# Review of a minibinder design against FlhD

The target is the flagellar transcriptional regulator FlhD from Wigglesworthia glossinidia brevipalpis.

Target sequence: MSNDNILKNIHEINLSYLLLAQELIKQDKKVASFRLGVCEDTLNKISKLSLSELIKLGAINQLICLLRLDDEKVINCLTRESRVDELQQVHTGIMLSTQLLRSHKSNSNHALKE

Starting binder sequence: GREARRQLRRLARRFRRQGARGVRFRRNERGHTVLSAEVRLEPDYVVEQDFTFDLEDPLTPEVMRVAAAVVNNLLAEARRRRQ

The predicted pose of the binder on its target:
Amino acid sequence: MSNDNILKNIHEINLSYLLLAQELIKQDKKVASFRLGVCEDTLNKISKLSLSELIKLGAINQLICLLRLDDEKVINCLTRESRVDELQQVHTGIMLSTQLLRSHKSNSNHALKE
Amino acid sequence: GREARRQLRRLARRFRRQGARGVRFRRNERGHTVLSAEVRLEPDYVVEQDFTFDLEDPLTPEVMRVAAAVVNNLLAEARRRRQ
Repeated sequence: MSNDNILKNIHEINLSYLLLAQELIKQDKKVASFRLGVCEDTLNKISKLSLSELIKLGAINQLICLLRLDDEKVINCLTRESRVDELQQVHTGIMLSTQLLRSHKSNSNHALKE
Repeated sequence: GREARRQLRRLARRFRRQGARGVRFRRNERGHTVLSAEVRLEPDYVVEQDFTFDLEDPLTPEVMRVAAAVVNNLLAEARRRRQ
């Protein structure tokens, strides 16, 4: 049970990642390259894949994406910034830049209760 | 061919039954068919989910199920955000 569930989850993550990559490329290939950490030649190939091809590519038993946060110092810095972000949230609420810039950020975090 | 187009029309109807909006077809630069569906996650945020198909290949039941599941998952997320 647990190993089959892990492989199923890996395949779902792989497919979701590839679909997201195609969406990012549709919006802006250079931004997609930056956000995914993947060169533009590879993105060009991914952008052309059919759903059948994405499913095949995603069905390998290894994650096709890498955890780019592999440095404890970076992880610690970002989690400290989350605590500072609470204070900055109060400050930013005055500026209302979150309304100006991002429509979905803080609300999506509440969906994790399940 | 003709069977693949029929299967795509069925898939589009399935997306609409699931509650997706803006379900439509277009062609891309390779001449492949792109089926799009829109899901509103927030009043000012609509996700357009695209699926690319080569009509020379038959649409397998697995492909149909995966496409439907992706759209269903987006719709479930939209419902969760409204709560």

All structures and binding outcomes described here come from computation, not from measurement.

Step 1. P61D leaves predicted affinity about where it is in the starting design. Binder position 61 lies in helix 2, and neither proline nor aspartate keeps a contact with the target there. Elsewhere, the binder's Arg30 gains a salt bridge to target Glu53, with no evident benefit. The starting design remains the current lead.

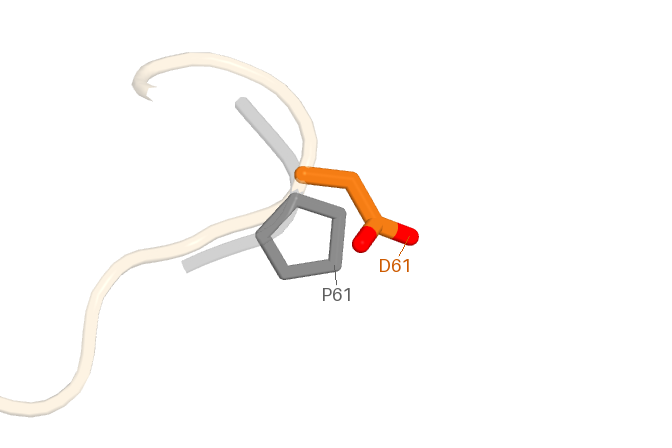
The P61D site, with no target residue near enough to draw; close-ups show the old side chain in gray, the new one in orange and any target residues in blue. In every panel, a dashed line is a polar contact in that particular model; the text follows the consensus of the predictions, so the two can differ.

Step 2. With H32F+E42D+A69R, the modelled interaction is essentially unchanged. On binder strand 2, Phe32 rests against target Ser50, where histidine had no lasting contact, while position 42 stays out of the interface. Arg69, in helix 2, only grazes target Leu15. Binder Arg30, Tyr45 and Asp50 gain contacts with target Glu53, Gln27 and Lys26 respectively, but binder Arg30, Phe51 and Val63 lose their packing against target Lys48, Leu51 and Ser52. The gains and losses may cancel, and the set is not kept.

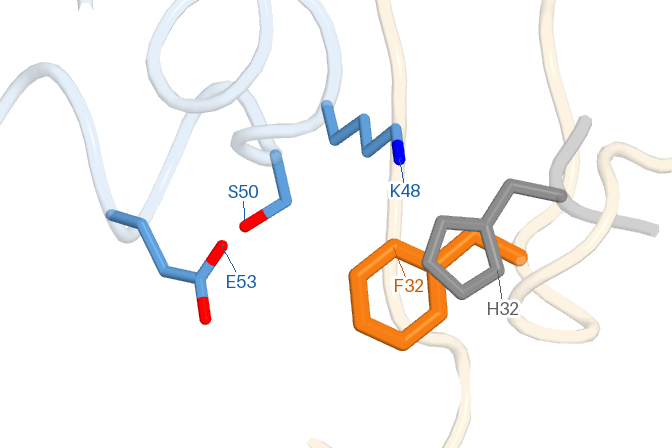
H32F beside target Lys48, Ser50 and Glu53.

Step 3. Q49D+D50W+E77Y+R81Y is expected to give a weaker binder. In strand 3 of the current lead, Asp50 forms a salt bridge with target Lys26 and Gln49 brushes target Leu19, while Glu77 and Arg81 in helix 2 have no regular partner. The variant cannot be placed reliably on the target, so its contacts are unknown. Tryptophan cannot supply the charge that pairs with Lys26, which is a plausible cause, though any of the four replacements could contribute. All are dropped.

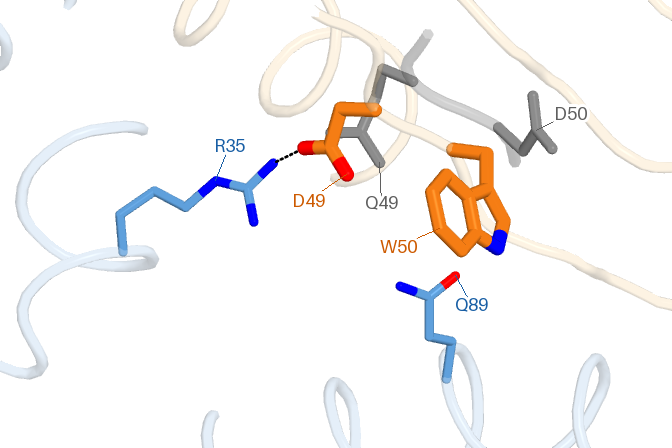
D50W and Q49D with target Arg35 and Gln89, the old binder laid onto the new pose.

Step 4. Predicted affinity is lower with V66L+R80W+R81T. The binder's Val66, in helix 2, sits against the hydrophobic target residues Leu15 and Ile55, whereas its Arg80 and Arg81 make no sustained contact. No dependable binding arrangement emerges after the change. Leucine is also hydrophobic but reaches farther than valine and may crowd this patch, although its effect cannot be separated from the replacement of the arginines. The current lead stands.

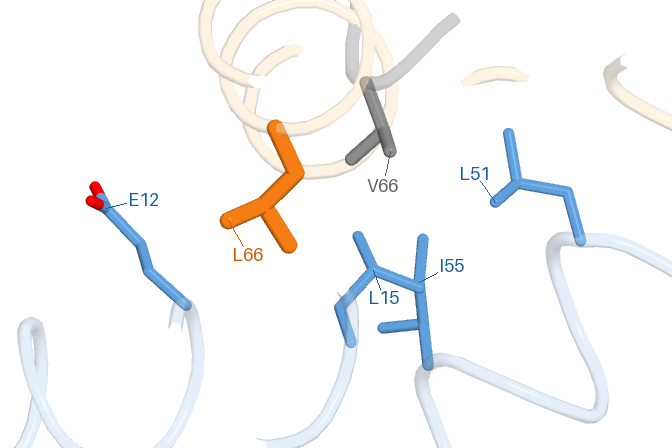
V66L among target Glu12, Leu15, Leu51 and Ile55.

Step 5. E42H+D50Q+F53V+E62L makes the modelled interaction weaker. Beforehand, binder Asp50 pairs with target Lys26, Phe53 on strand 3 lies against target Leu51, and Glu62 in helix 2 leans on target Ile55; Glu42 is not engaged. How the variant sits is uncertain. Glutamine removes the charge at position 50 and valine shrinks the hydrophobic surface at 53, so either could matter, but neither is tested alone. The set is discarded.

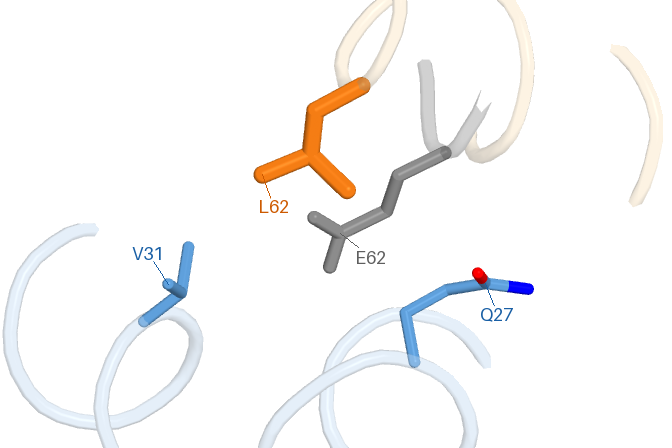
E62L with target Gln27 and Val31, the old binder superimposed on the new pose.

Step 6. E42D+Y45F+V63G is expected to hurt binding. Of these binder residues, only Val63 in helix 2 holds on to the target in the current lead, nestling against its Leu51, Ser52 and Ile55. The variant's position on the target is unresolved. Glycine removes that side chain and tends to destabilize helices, which makes V63G the likeliest cause, particularly as E42D also appears in the neutral set of step 2. Nothing is carried forward.

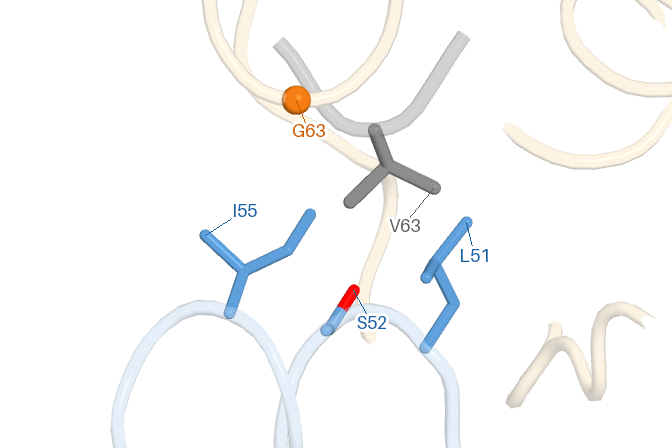
V63G facing target Leu51, Ser52 and Ile55.

Step 7. V66F, made alone, lowers predicted affinity. The binder's valine fits against target Leu15 and Ile55, and with phenylalanine in its place the complex is no longer well defined. This time the loss belongs to a single replacement. Together with step 4, it suggests that the patch has room for a compact hydrophobic side chain and little more. Val66 stays.

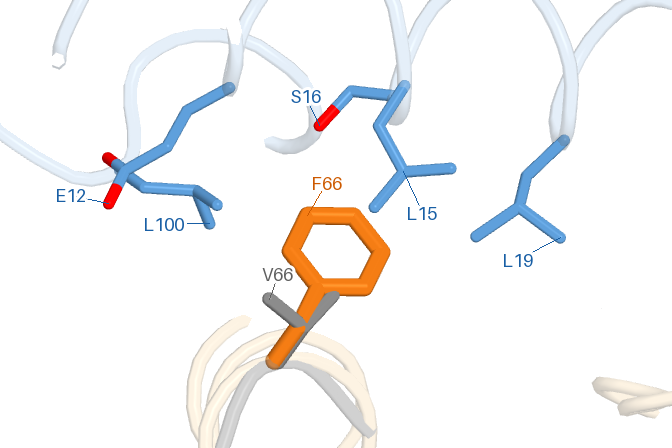
V66F with target Glu12, Leu15, Ser16, Leu19 and Leu100, the old binder laid onto the new pose.

Step 8. The E77V variant is expected to be a weaker binder. Glu77, late in binder helix 2, has no persistent target contact, and the valine variant yields no trustworthy placement. The contacts do not explain this result. It does caution against blaming step 3 entirely on position 50, since that set also replaces Glu77. The glutamate is retained.

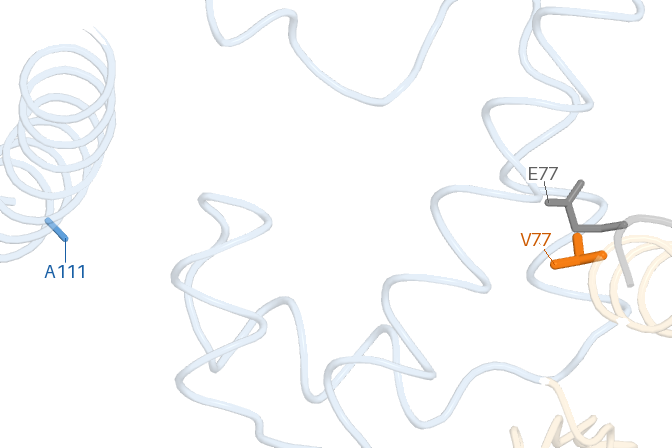
E77V near target Ala111.

Step 9. With H32F+R40Q+V47K+E56D, predicted affinity is higher. On binder strand 3, Val47 has no regular partner, but the longer, positively charged lysine reaches target Glu23 and forms a salt bridge. Phe32 only skims target Lys48, and positions 40 in strand 2 and 56 in a loop remain unengaged. The new charge pair is the most plausible source of the gain, though no variant isolates it. All four replacements pass into the current lead.

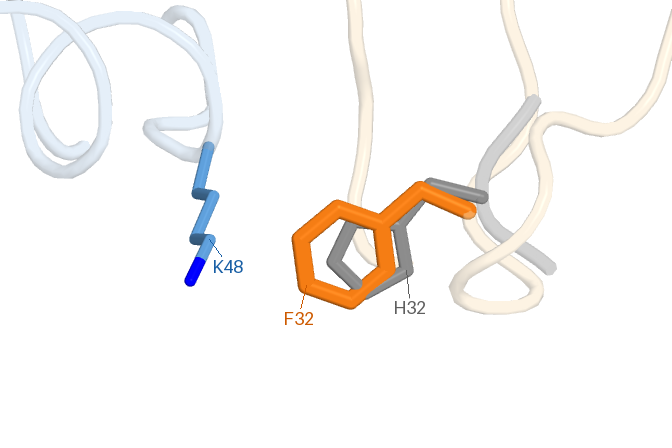
H32F next to target Lys48.

Step 10. P58D makes no appreciable difference to predicted affinity. The proline, in a binder loop, has no stable contact, and the aspartate comes only into glancing reach of target Ser52. So marginal a contact probably offers little, and Pro58 is kept.

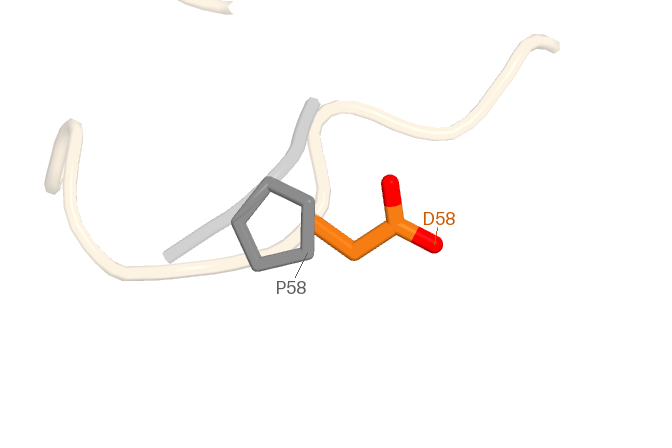
The P58D site, with no target residue close enough to be shown.

Step 11. The modelled interaction gets weaker with F53I+D54A+V66M. In the current lead, Phe53 presses on target Leu51, the loop residue Asp54 lightly meets target Ser50, and Val66 lies against target Ile55. The variant's placement is too uncertain to assign contacts. The result fits the earlier losses in designs that alter Phe53 or enlarge Val66, but the responsibility cannot be divided among the three replacements. None is adopted.

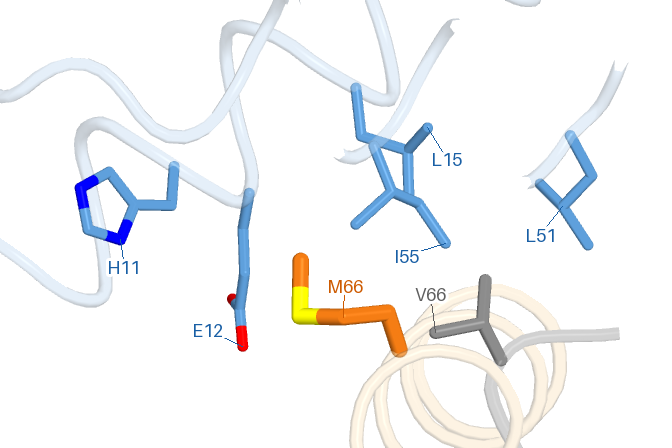
V66M among target His11, Glu12, Leu15, Leu51 and Ile55.

Step 12. T52A is expected to help binding. Thr52, on binder strand 3, rests against target Ser50 and makes a backbone-to-backbone hydrogen bond with target Leu51. Alanine keeps the hydrogen bond and gives up the Ser50 packing, which is evidently dispensable. One reading is that a small nonpolar side chain suits a spot where the two backbones come close, because a hydroxyl there would have to shed water without finding a good partner. Ala52 joins the current lead.

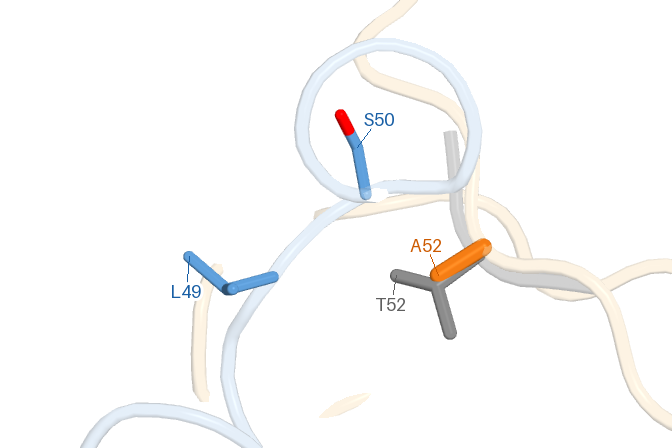
T52A alongside target Leu49 and Ser50.

Step 13. Predicted affinity is slightly higher with F25T+E38R+M64L. These binder positions lie in strand 1, strand 2 and helix 2 respectively, and none holds a target contact before or after. The contacts therefore do not account for the small gain, and no one replacement can be credited. All three are carried forward.

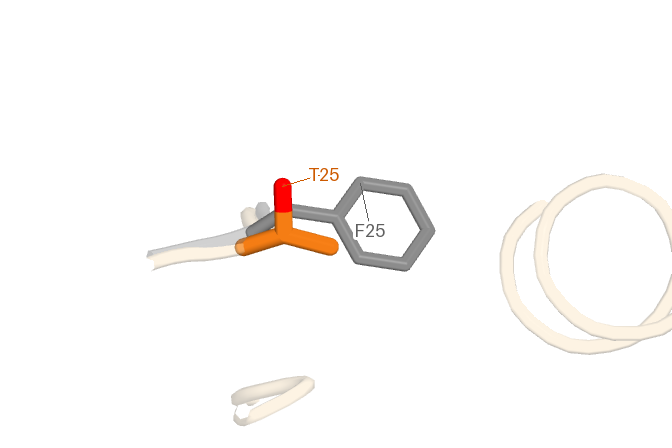
The F25T site, with no target residue within drawing range.

Step 14. R10A is expected neither to help nor to hurt. Position 10, in binder helix 1, does not engage the target with either side chain. Elsewhere, binder Lys47 and Asn73 gain packing against target Glu23 and His104, and binder Glu48 adds a backbone hydrogen bond to target Lys26, while binder Arg30 loses its packing against target Lys48. These shifts bring no net advantage, and the current lead keeps Arg10.

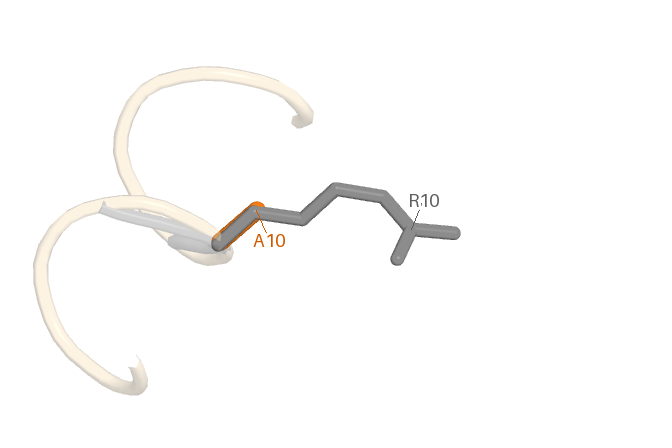
R10A with the old binder laid onto the new pose and no target residue near enough to draw.

Step 15. A69R on its own leaves the modelled interaction about as strong as before. Alanine makes no lasting contact from helix 2, and arginine just grazes target Leu15, as in step 2. A leucine offers nothing for the arginine's charge to pair with, which may be why it adds little. Binder Glu29, Lys47 and Glu48 also pick up contacts with target Lys48, Glu23 and Lys26, to no clear effect. The replacement is not taken up.

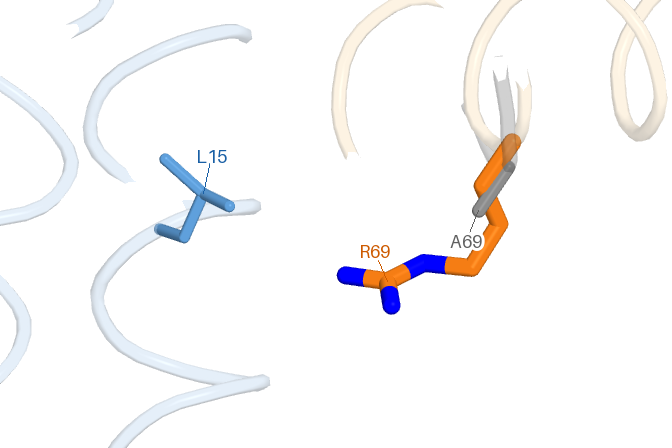
A69R near target Leu15.

Step 16. A52S is expected to make the design a weaker binder. The backbone hydrogen bond between binder position 52 and target Leu51 survives, so the contacts alone show no cause. Serine is smaller than threonine, yet both fare worse than alanine, which points to the hydroxyl they share more than to size alone. That explanation is an inference, but each comparison rests on a single replacement. Ala52 remains.

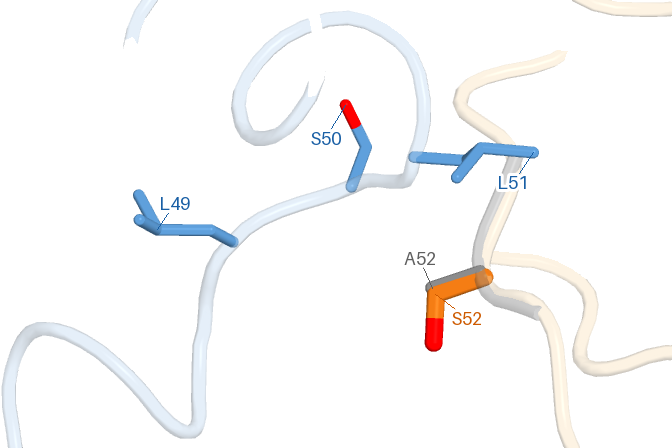
A52S alongside target Leu49, Ser50 and Leu51.

Step 17. Predicted affinity holds roughly level with E48D. On binder strand 3, the shorter aspartate still makes the salt bridge that glutamate forms with target Lys26, probably because the flexible lysine can adjust. Binder Asp50 and Val66 gain packing against target Lys26 and Leu51, while binder Val63 loses touch with target Ile55. Either acid appears to serve, and Glu48 stays in the current lead.

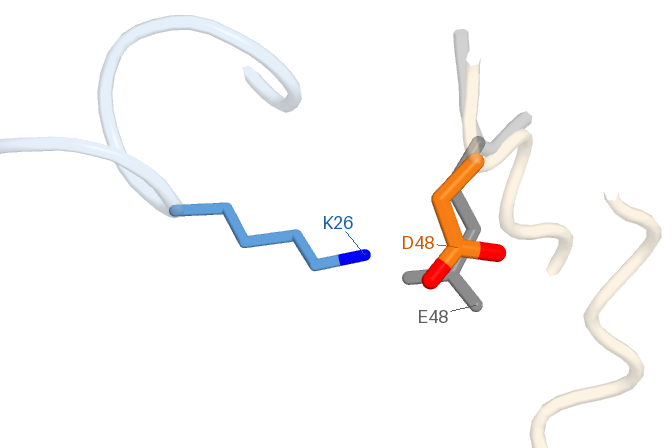
E48D with target Lys26.

Step 18. E42D+Y45E+D57E+A68T has little effect on the modelled interaction. Tyr45, on binder strand 3, has a faint contact with target Glu23 that the like-charged glutamate does not keep. Binder positions 42, 57 and 68 are unengaged before and after, and binder Glu29 gains packing against target Lys48. The tyrosine's contact seems to matter little, and the set is not retained.

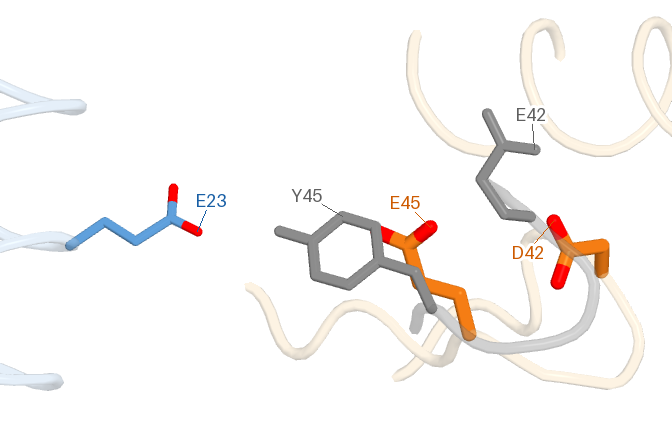
Y45E and E42D with target Glu23.

The best design overall is the one from step 13, which carries F25T+H32F+E38R+R40Q+V47K+T52A+E56D+M64L. Its predicted affinity is far higher than that of the starting design, although the interface is modelled with only moderate confidence.

Final binder sequence: GREARRQLRRLARRFRRQGARGVRTRRNERGFTVLSARVQLEPDYVKEQDFAFDLDDPLTPEVLRVAAAVVNNLLAEARRRRQ

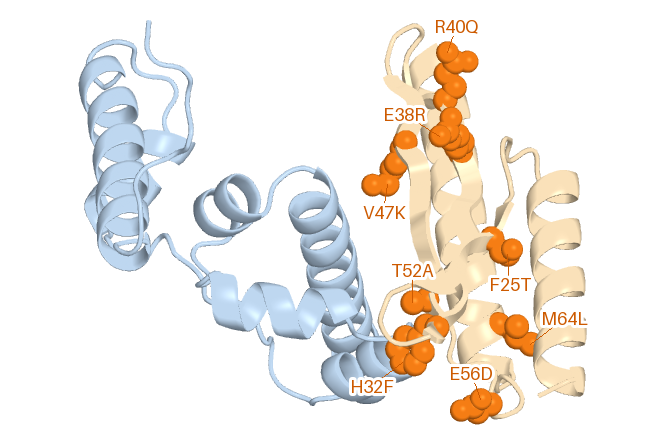
The whole final complex, with the target in pale blue, the binder in pale orange and the side chains that differ from the start as orange spheres.

Against FlhD, the predictions favor a binder that covers target Leu15, Leu51 and Ile55 with closely fitting hydrophobic side chains. Here, the aromatic Phe51 and Phe53 on strand 3 meet target Leu51. From helix 2, Val63 covers target Leu51, Ser52 and Ile55, and Val66 covers target Leu15 and Ile55. Between the phenylalanines, binder position 52 hydrogen-bonds to the backbone of target Leu51, and alanine is preferred there over threonine or serine.

Around that patch, the predictions favor complementary charges: acids at binder positions 48 and 50 for target Lys26, with either length tolerated at 48, and a lysine at 47 for target Glu23. The binder's Arg30 pairs with target Glu53 and hydrogen-bonds to the backbone of target Lys48, and its Phe32 rests on target Ser50, though the separate value of each is untested.

The predictions disfavor extra bulk at binder position 66, most clearly phenylalanine, as well as a hydroxyl at 52 and, for unexplained reasons, valine in place of Glu77. Removing the charge at 50, the ring at 53 or the side chain at 63 also looks risky, though that evidence comes only from combined replacements. Glancing contacts added at the rim, as at positions 58 and 69, bring no expected gain in affinity.